How does a small protein grip a surface where nonpolar side chains and stretches of glycine backbone lie among charged and polar groups? That is the problem posed by this largely helical site on TsaB, the tRNA threonylcarbamoyladenosine biosynthesis protein from Gammaproteobacteria. The candidate is a minibinder of 63 residues. All structures and binding effects described here come from computer prediction, not laboratory measurement.

Target sequence: MTNILAIETSSVYCSIGLAKNKEIYIEHSQEENTHGKNIFGFIDNLLEKSQLEKEELDFIALSVGPGSFTGLRVGCSVAQGLAFGLQKKILPLSSLMVLAQTVFLEHKAKELFIVKEAHMNDLYVGKFIRKNNDIALPLINDTAIKKTELSDFISSDNKEAICSDCHEFLDYLIKPSLLETNNHAKGLLHLASYLDDKDARLKNPEEVYPAYLSGTDQWKRAK

Starting binder: MKKLKVLLKEIFKFFSKEEVIEFLKNLRKFFKKDSDNAKEFFKILREIFGGDEDFTFELVPEE

Co-folded model of the target and the binder:
């Protein structure tokens, strides 16, 4: 019986979820780049629909990046403010892991490459495997690479499933198995509900910040 | 607490003035019946923004 607020603002959409034990409630923006405008209204709506008081939340799950610079600032600041004011912890998770989890909820693939376009000639890359309860587990650390290095990660004759927004990447592959989806709060909620080590990952609000603020942010160094 | 202040300063460095005002308004509304921890969070925000006249009204918790 766990009540979770999920904040997924690493993409162009504001995606907020609430789990009241096993009951799932979602607010997902229709317009791009409206994170700051929508996020508090979405949270209020989810608490109302679920009939939860904000004090009944057990923790806040947060997608911390890589991703939208604007979206990550909004999501992180809201998560920190709510968690601090409510005396709750934050579950910080990679946005690539959340995307992989969203894909595993929508498709039957067992292994998945994530290839997301970053700034200019850079890519965010990850690889995930579906485990028990459809949990997405990383096979590699989140990595930023240059587009010219993509062949070191994915062979042109690759047969594994891929989620990518990079059109140049598609021309490289002989037989692409492309799955299209965006980061979604349902993926973040699923991880927060079923990840075996979630309690060990919980952090106080002052310990959580967007990936771009870390001293060793790999997606920044790839530039 | 001092570590949170430093982190929030870095995050808000890249907010526009309008974005900060909107965040503060919504956060204040969310904690309408203030907890002691919500009051502490607003104290941190006052330390960050307290020298800017445009934010003074927004930093006072609702009663």
């Amino acid at each position: 019986m766990t009540n979770i607020l999920a904040i997924e603002t690493s993409s162009v959409y504001c995606s907020i979820g609430l789990a009241k034990n096993k009951e799932i409630y979602i607010e997902h923006s229709q317009e791009e780049n409206t994170h700051g405008k929508n996020i508090f209204g979405f949270i209020d709506n989810l608490l109302e629909k679920s009939q939860l008081e904000k004090e009944e939340l057990d923790f806040i799950a947060l997608s911390v990046g890589p991703g939208s610079f604007t979206g990550l600032r909004v999501g992180c600041s809201v998560a920190q403010g709510l968690a601090f004011g409510l005396q709750k912890k934050i579950l910080p998770l990679s946005s690539l892991m959340v995307l992989a989890q969203t894909v595993f909820l929508e498709h039957k693939a067992k292994e998945l490459f994530i290839v997301k376009e970053a700034h200019m000639n850079d890519l965010y890359v990850g690889k995930f495997i579906r485990k028990n309860n459809d949990i997405a587990l990383p096979l590699i650390n989140d990595t930023a690479i240059k587009k010219t290095e993509l062949s070191d990660f994915i062979s042109s004759d690759n047969k594994e499933a891929i989620c990518s927004d990079c059109h140049e990447f598609l021309d490289y592959l002989i037989k692409p198995s492309l799955l299209e989806t965006n980061n979604h709060a349902k993926g973040l909620l699923h991880l927060a509900s079923y990840l075996d080590d979630k309690d060990a990952r919980l952090k106080n609000p002052e310990e959580v910040y967007p990936a771009y603020l870390s001293g060793t942010d790999q997606w920044k160094r790839a530039k | 607490m001092k570590k949170l202040k430093v982190l929030l300063k870095e995050i808000f460095k890249f907010f526009s003035k309008e974005e900060v005002i909107e965040f503060l308004k919504n956060l204040r509304k969310f904690f309408k019946k203030d907890s002691d921890n919500a009051k502490e969070f607003f104290k941190i925000l006052r330390e960050i923004f307290g020298g800017d006249e445009d934010f003074t009204f927004e930093l006072v918790p609702e009663e």

Each trial makes a swap in the incumbent, the best binder so far, and is judged against it.

Trial 1. Is F30→I, in the binder's second helix, a favourable change for binding?

Result: No, it is predicted to be unfavourable, and F30 stays. The ring rests against target L47, K54 and L82. Isoleucine keeps the latter contacts but trades L47 for target F40, suggesting that a shorter, branched side chain fills this spot less well.

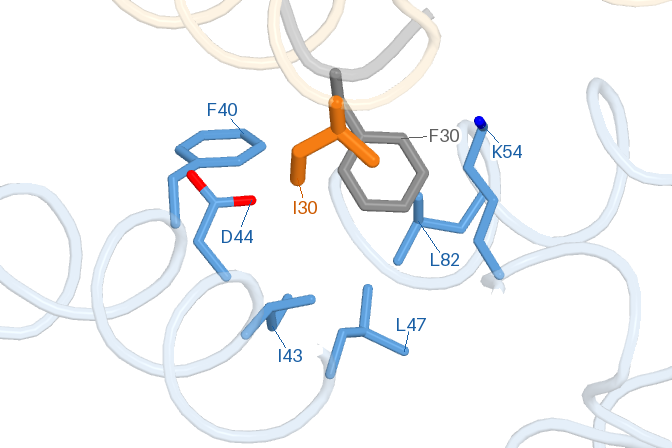
F30→I with the old side chain in gray, the new in orange, and target residues including F40, L47, K54 and L82 in blue. These views use one predicted model apiece and draw its polar contacts as dashes; the text goes by what most predictions agree on, which may be fewer bonds.

Trial 2. Is I11→M, in the first helix, bad news for binding?

Result: No, the prediction is neutral, and the incumbent stands. Isoleucine touches target R73, C76 and P210. Methionine loses R73, while binder L4 picks up target Q80. A flexible nonpolar chain appears to be an adequate substitute.

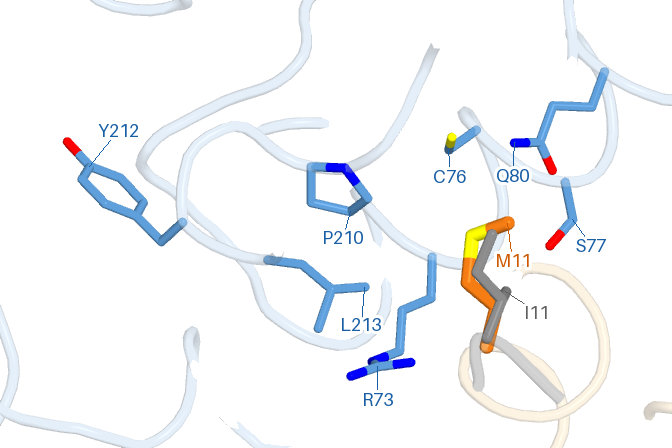
I11→M among target residues including R73, C76 and P210.

Trial 3. Would one anticipate that L4→R, in the first helix, binds less well than the incumbent?

Result: Yes, weaker binding is predicted, so L4 remains. Like leucine, arginine lies against target F84 and E206, and it adds a salt bridge to E206. However, binder F30 and F31 lose some contacts, despite gains at I11 and L27. The ion pair may not repay the cost of putting a charge in a partly nonpolar spot.

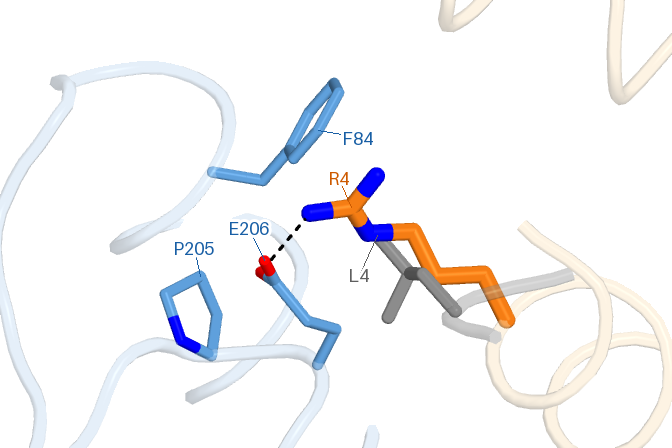
L4→R beside target F84, P205 and E206.

Trial 4. If N37→Q is introduced in the third helix, does binding go down?

Result: Yes, predicted binding drops, and the swap is discarded. Asparagine touches target G85 and hydrogen-bonds to Q87. Glutamine reaches target F84 but loses that bond, and binder S35 loses its bond to the G85 backbone. The extra methylene probably upsets the local polar geometry.

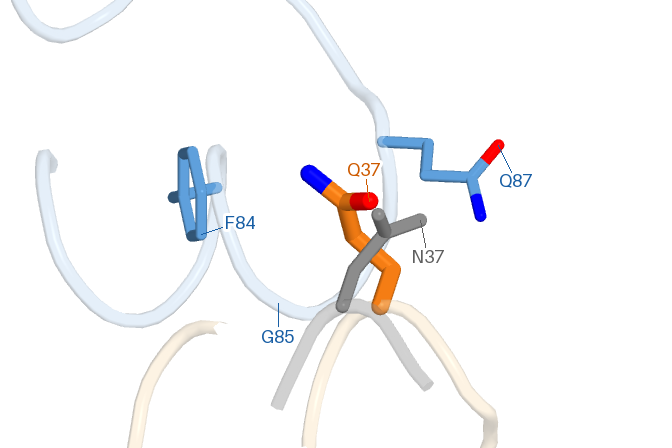
N37→Q beside target F84, G85 and Q87.

Trial 5. What would you expect if I11→Y were applied to the binder?

Result: Expect roughly unchanged binding, so I11 stays. Tyrosine retains target R73, C76 and P210, reaches S77 and hydrogen-bonds to Q80. Meanwhile, the backbone hydrogen bond between binder F14 and target R73 disappears. There seems to be room for a ring, though the added contacts bring no clear advantage.

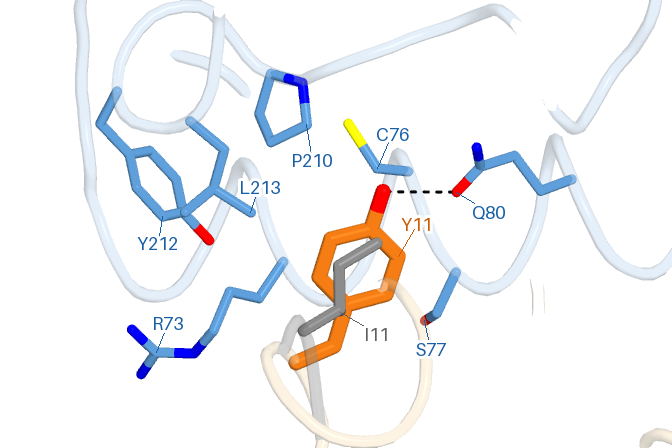
I11→Y among target residues including R73, C76, S77, Q80 and P210.

Trial 6. Could E10→L, in the first helix, be called a favourable change?

Result: No, it is computed to be unfavourable, and E10 is kept. Glutamate leans on target L213, whereas leucine finds no lasting contact. The swap may simply leave a greasy side chain exposed to water, where a charged one is more at home.

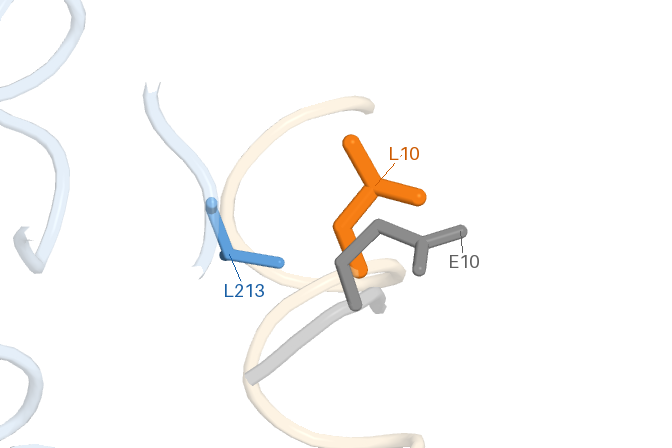
E10→L near target L213.

Trial 7. Is F23→I, in the second helix, bad news for binding?

Result: Yes, modelled binding suffers, and the incumbent stands. Phenylalanine spans target F40, S77 and V78, but isoleucine only grazes F40 and S77. Contacts made by binder F14, F30 and F31 also slip, so the ring may help seat the wider interface.

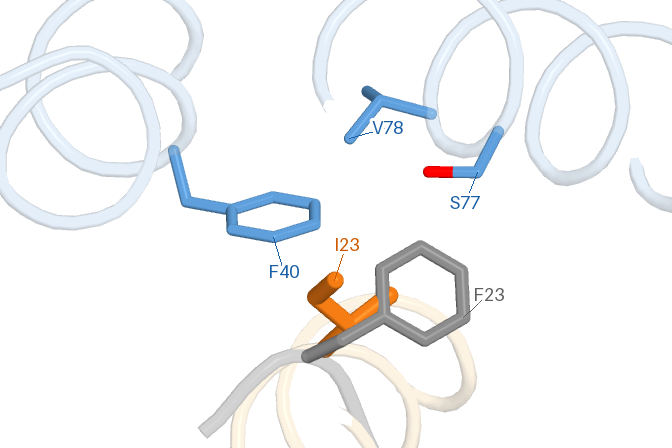
F23→I beside target F40, S77 and V78.

Trial 8. Would one anticipate weaker binding from N26→G, also in the second helix?

Result: No, better binding is predicted, and this variant becomes the incumbent. Asparagine rests on target F40, which glycine hardly reaches. Binder L4 gains target Q80 and binder F30 gains target L86, while the backbone bond between binder F14 and target R73 is lost. Glycine usually destabilizes a helix, but removing the side chain may let the binder settle more comfortably. The contacts do not establish the cause.

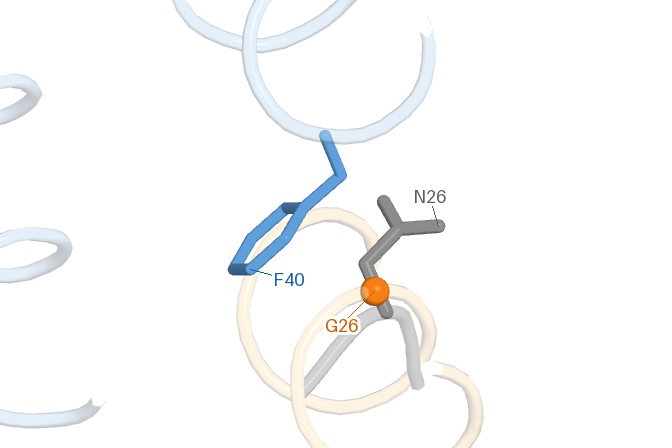
N26→G near target F40.

Trial 9. If L7→A is introduced in the first helix, with G26 now in place, does binding go down?

Result: Yes, it drops in the prediction, so L7 stays. In this incumbent, leucine lies against target E206 and Y209. Alanine merely brushes target Q80 and E206, and is apparently too short to reach the tyrosine ring.

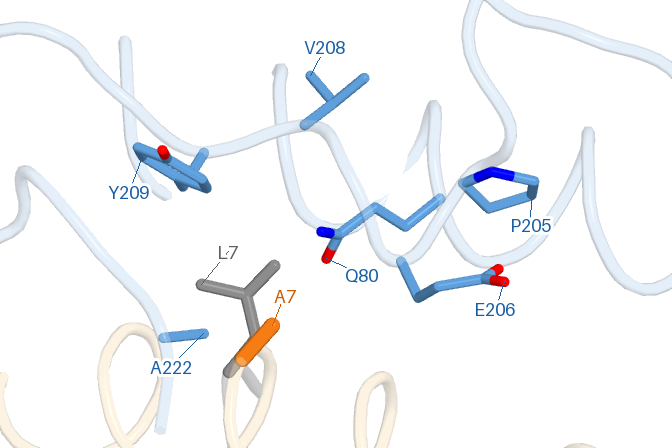
L7→A among target residues including Q80, E206 and Y209.

Trial 10. What would you expect from F23→L?

Result: Expect weaker binding, likely, and F23 is retained. Leucine preserves contact with target F40 and V78 but misses S77, and binder L4, I11 and F12 also lose contacts. Since isoleucine falls short too, the position seems to need the size or flat shape of the ring as well as nonpolar character.

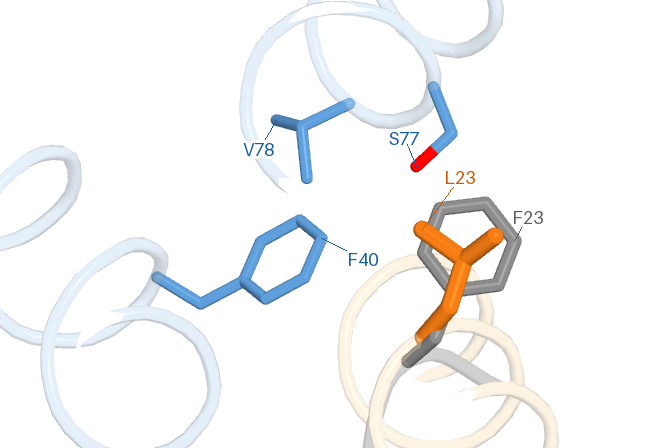
F23→L beside target F40, S77 and V78.

Trial 11. Is L7→D a favourable change for binding?

Result: No, it is predicted to be strongly unfavourable and is discarded. Aspartate gives up leucine's hold on target E206 and Y209 without a stable replacement, and the binder shifts position. The penalty exceeds alanine's, plausibly because repulsion from E206 compounds the lost packing.

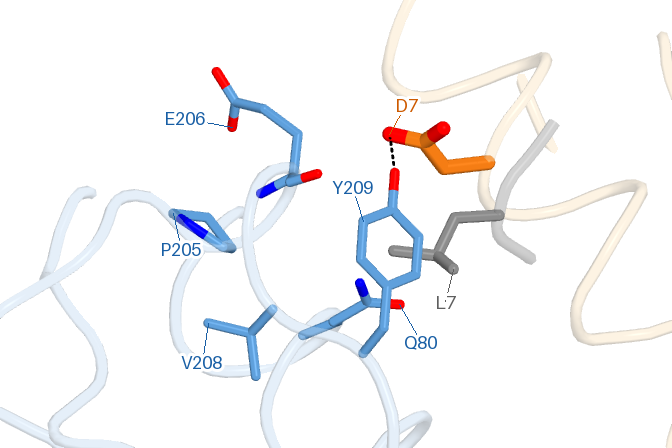
L7→D among target residues including Q80, E206 and Y209.

Trial 12. Is F15→R, in the loop after the first helix, bad news for binding?

Result: Yes, predicted binding suffers badly, so F15 remains. Its ring sits against target R73 and V74, while arginine only skims these and S77. The likely cost is lost nonpolar packing together with a positive charge placed near R73.

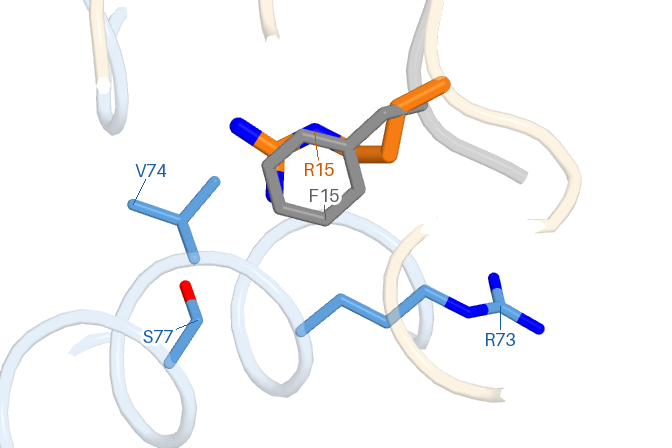
F15→R beside target R73, V74 and S77.

Trial 13. Would one anticipate that L27→D, in the second helix, binds less well than the incumbent?

Result: Yes, far weaker binding is predicted, and L27 is kept. Leucine covers target F40 and G81. The variant cannot be placed reliably on the target, so its contacts are unknown, but burying a carboxylate against a ring and a glycine would probably be costly.

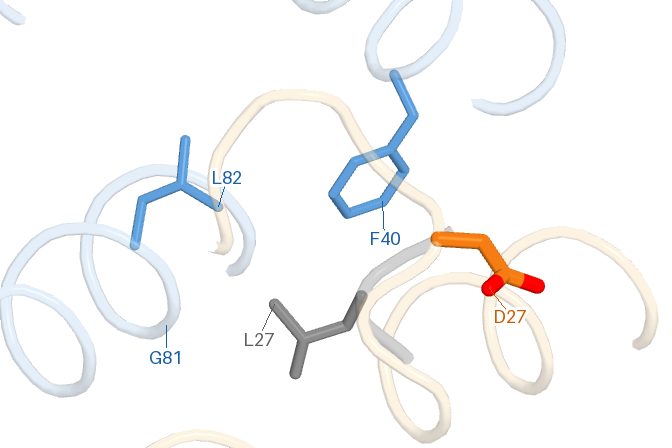
L27→D, laid onto the earlier design's pose, with target F40, G81 and L82.

Trial 14. If E22→P is introduced in the second helix, does binding go down?

Result: Yes, computed binding drops sharply, and the incumbent stands. Glutamate makes only glancing contact with target G36, K37 and F40, yet the proline variant has no dependable bound arrangement. Proline lacks a backbone amide hydrogen and may distort the helix carrying binder F23 and L27.

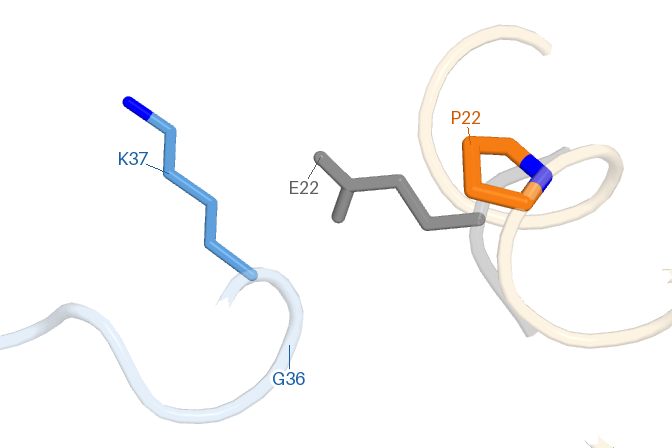
E22→P near target G36 and K37.

Trial 15. What would you expect if F14→E were applied in the loop after the first helix?

Result: Expect about the same binding, so F14 stays. Phenylalanine touches target F69 and R73, and glutamate keeps only R73. Attraction between opposite charges might offset the lost ring contact, although no salt bridge is seen. Alternatively, this ring may contribute little.

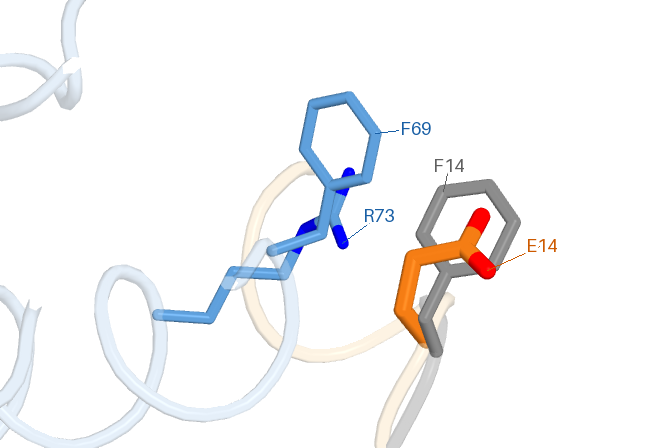
F14→E beside target F69 and R73.

Trial 16. Is L4→F, in the first helix, a favourable change for binding?

Result: Yes, it is predicted to be favourable, and the variant becomes the incumbent. Phenylalanine keeps leucine's contacts with target Q80, F84 and E206 and extends to P205. The broader nonpolar face seems to outweigh losing binder K3's contact with target E206 and the backbone bond between binder F30 and target K54.

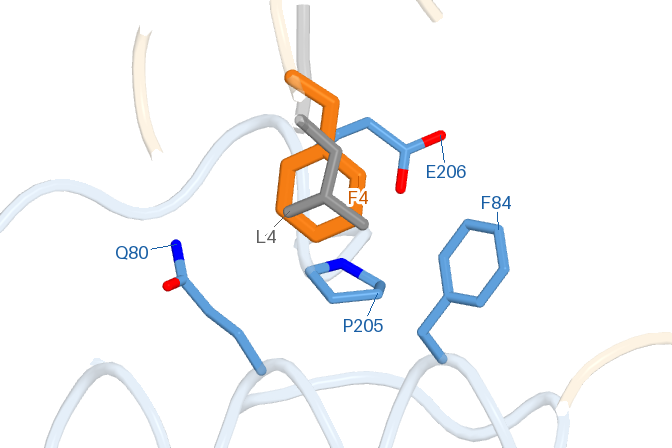
L4→F beside target Q80, F84, P205 and E206.

The best design overall carries L4→F/N26→G. It is predicted to bind far better than the starting binder, and its interface is modelled with confidence.

Final binder: MKKFKVLLKEIFKFFSKEEVIEFLKGLRKFFKKDSDNAKEFFKILREIFGGDEDFTFELVPEE

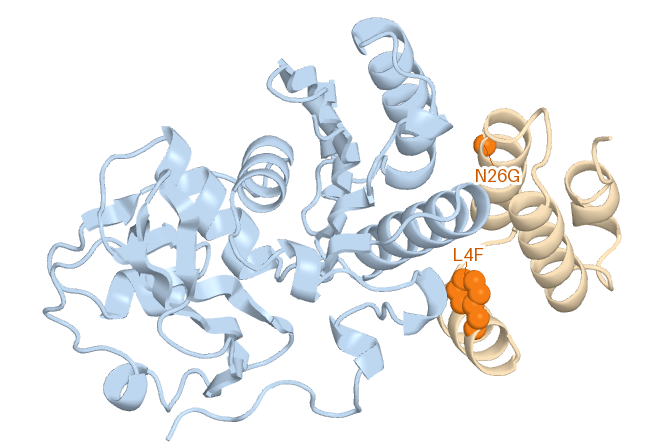
The final complex, with the target pale blue, the binder pale orange and the changes L4→F/N26→G as orange spheres.

The predictions favor a binder with a broad, closely fitted nonpolar face. Among the side chains tried, that means phenylalanine at position 4 against target F84 and P205, leucine at 7 against target Y209, and phenylalanine at 15 against target R73 and V74. The second helix does best with F23, L27 and F30 covering the target surface around F40, V78, G81 and L82, and with glycine in place of asparagine at 26. Binder F31 and F41 extend this face, though neither is tested.

Some polar residues are also worth keeping: the predictions prefer glutamate to leucine at binder position 10 and asparagine to glutamine at 37. Position 11 tolerates methionine or tyrosine, and 14 tolerates glutamate. The changes they disfavor are arginine at 4 or 15, aspartate at 7 or 27, smaller side chains at 7, 23 or 30, and proline at 22 in the second helix.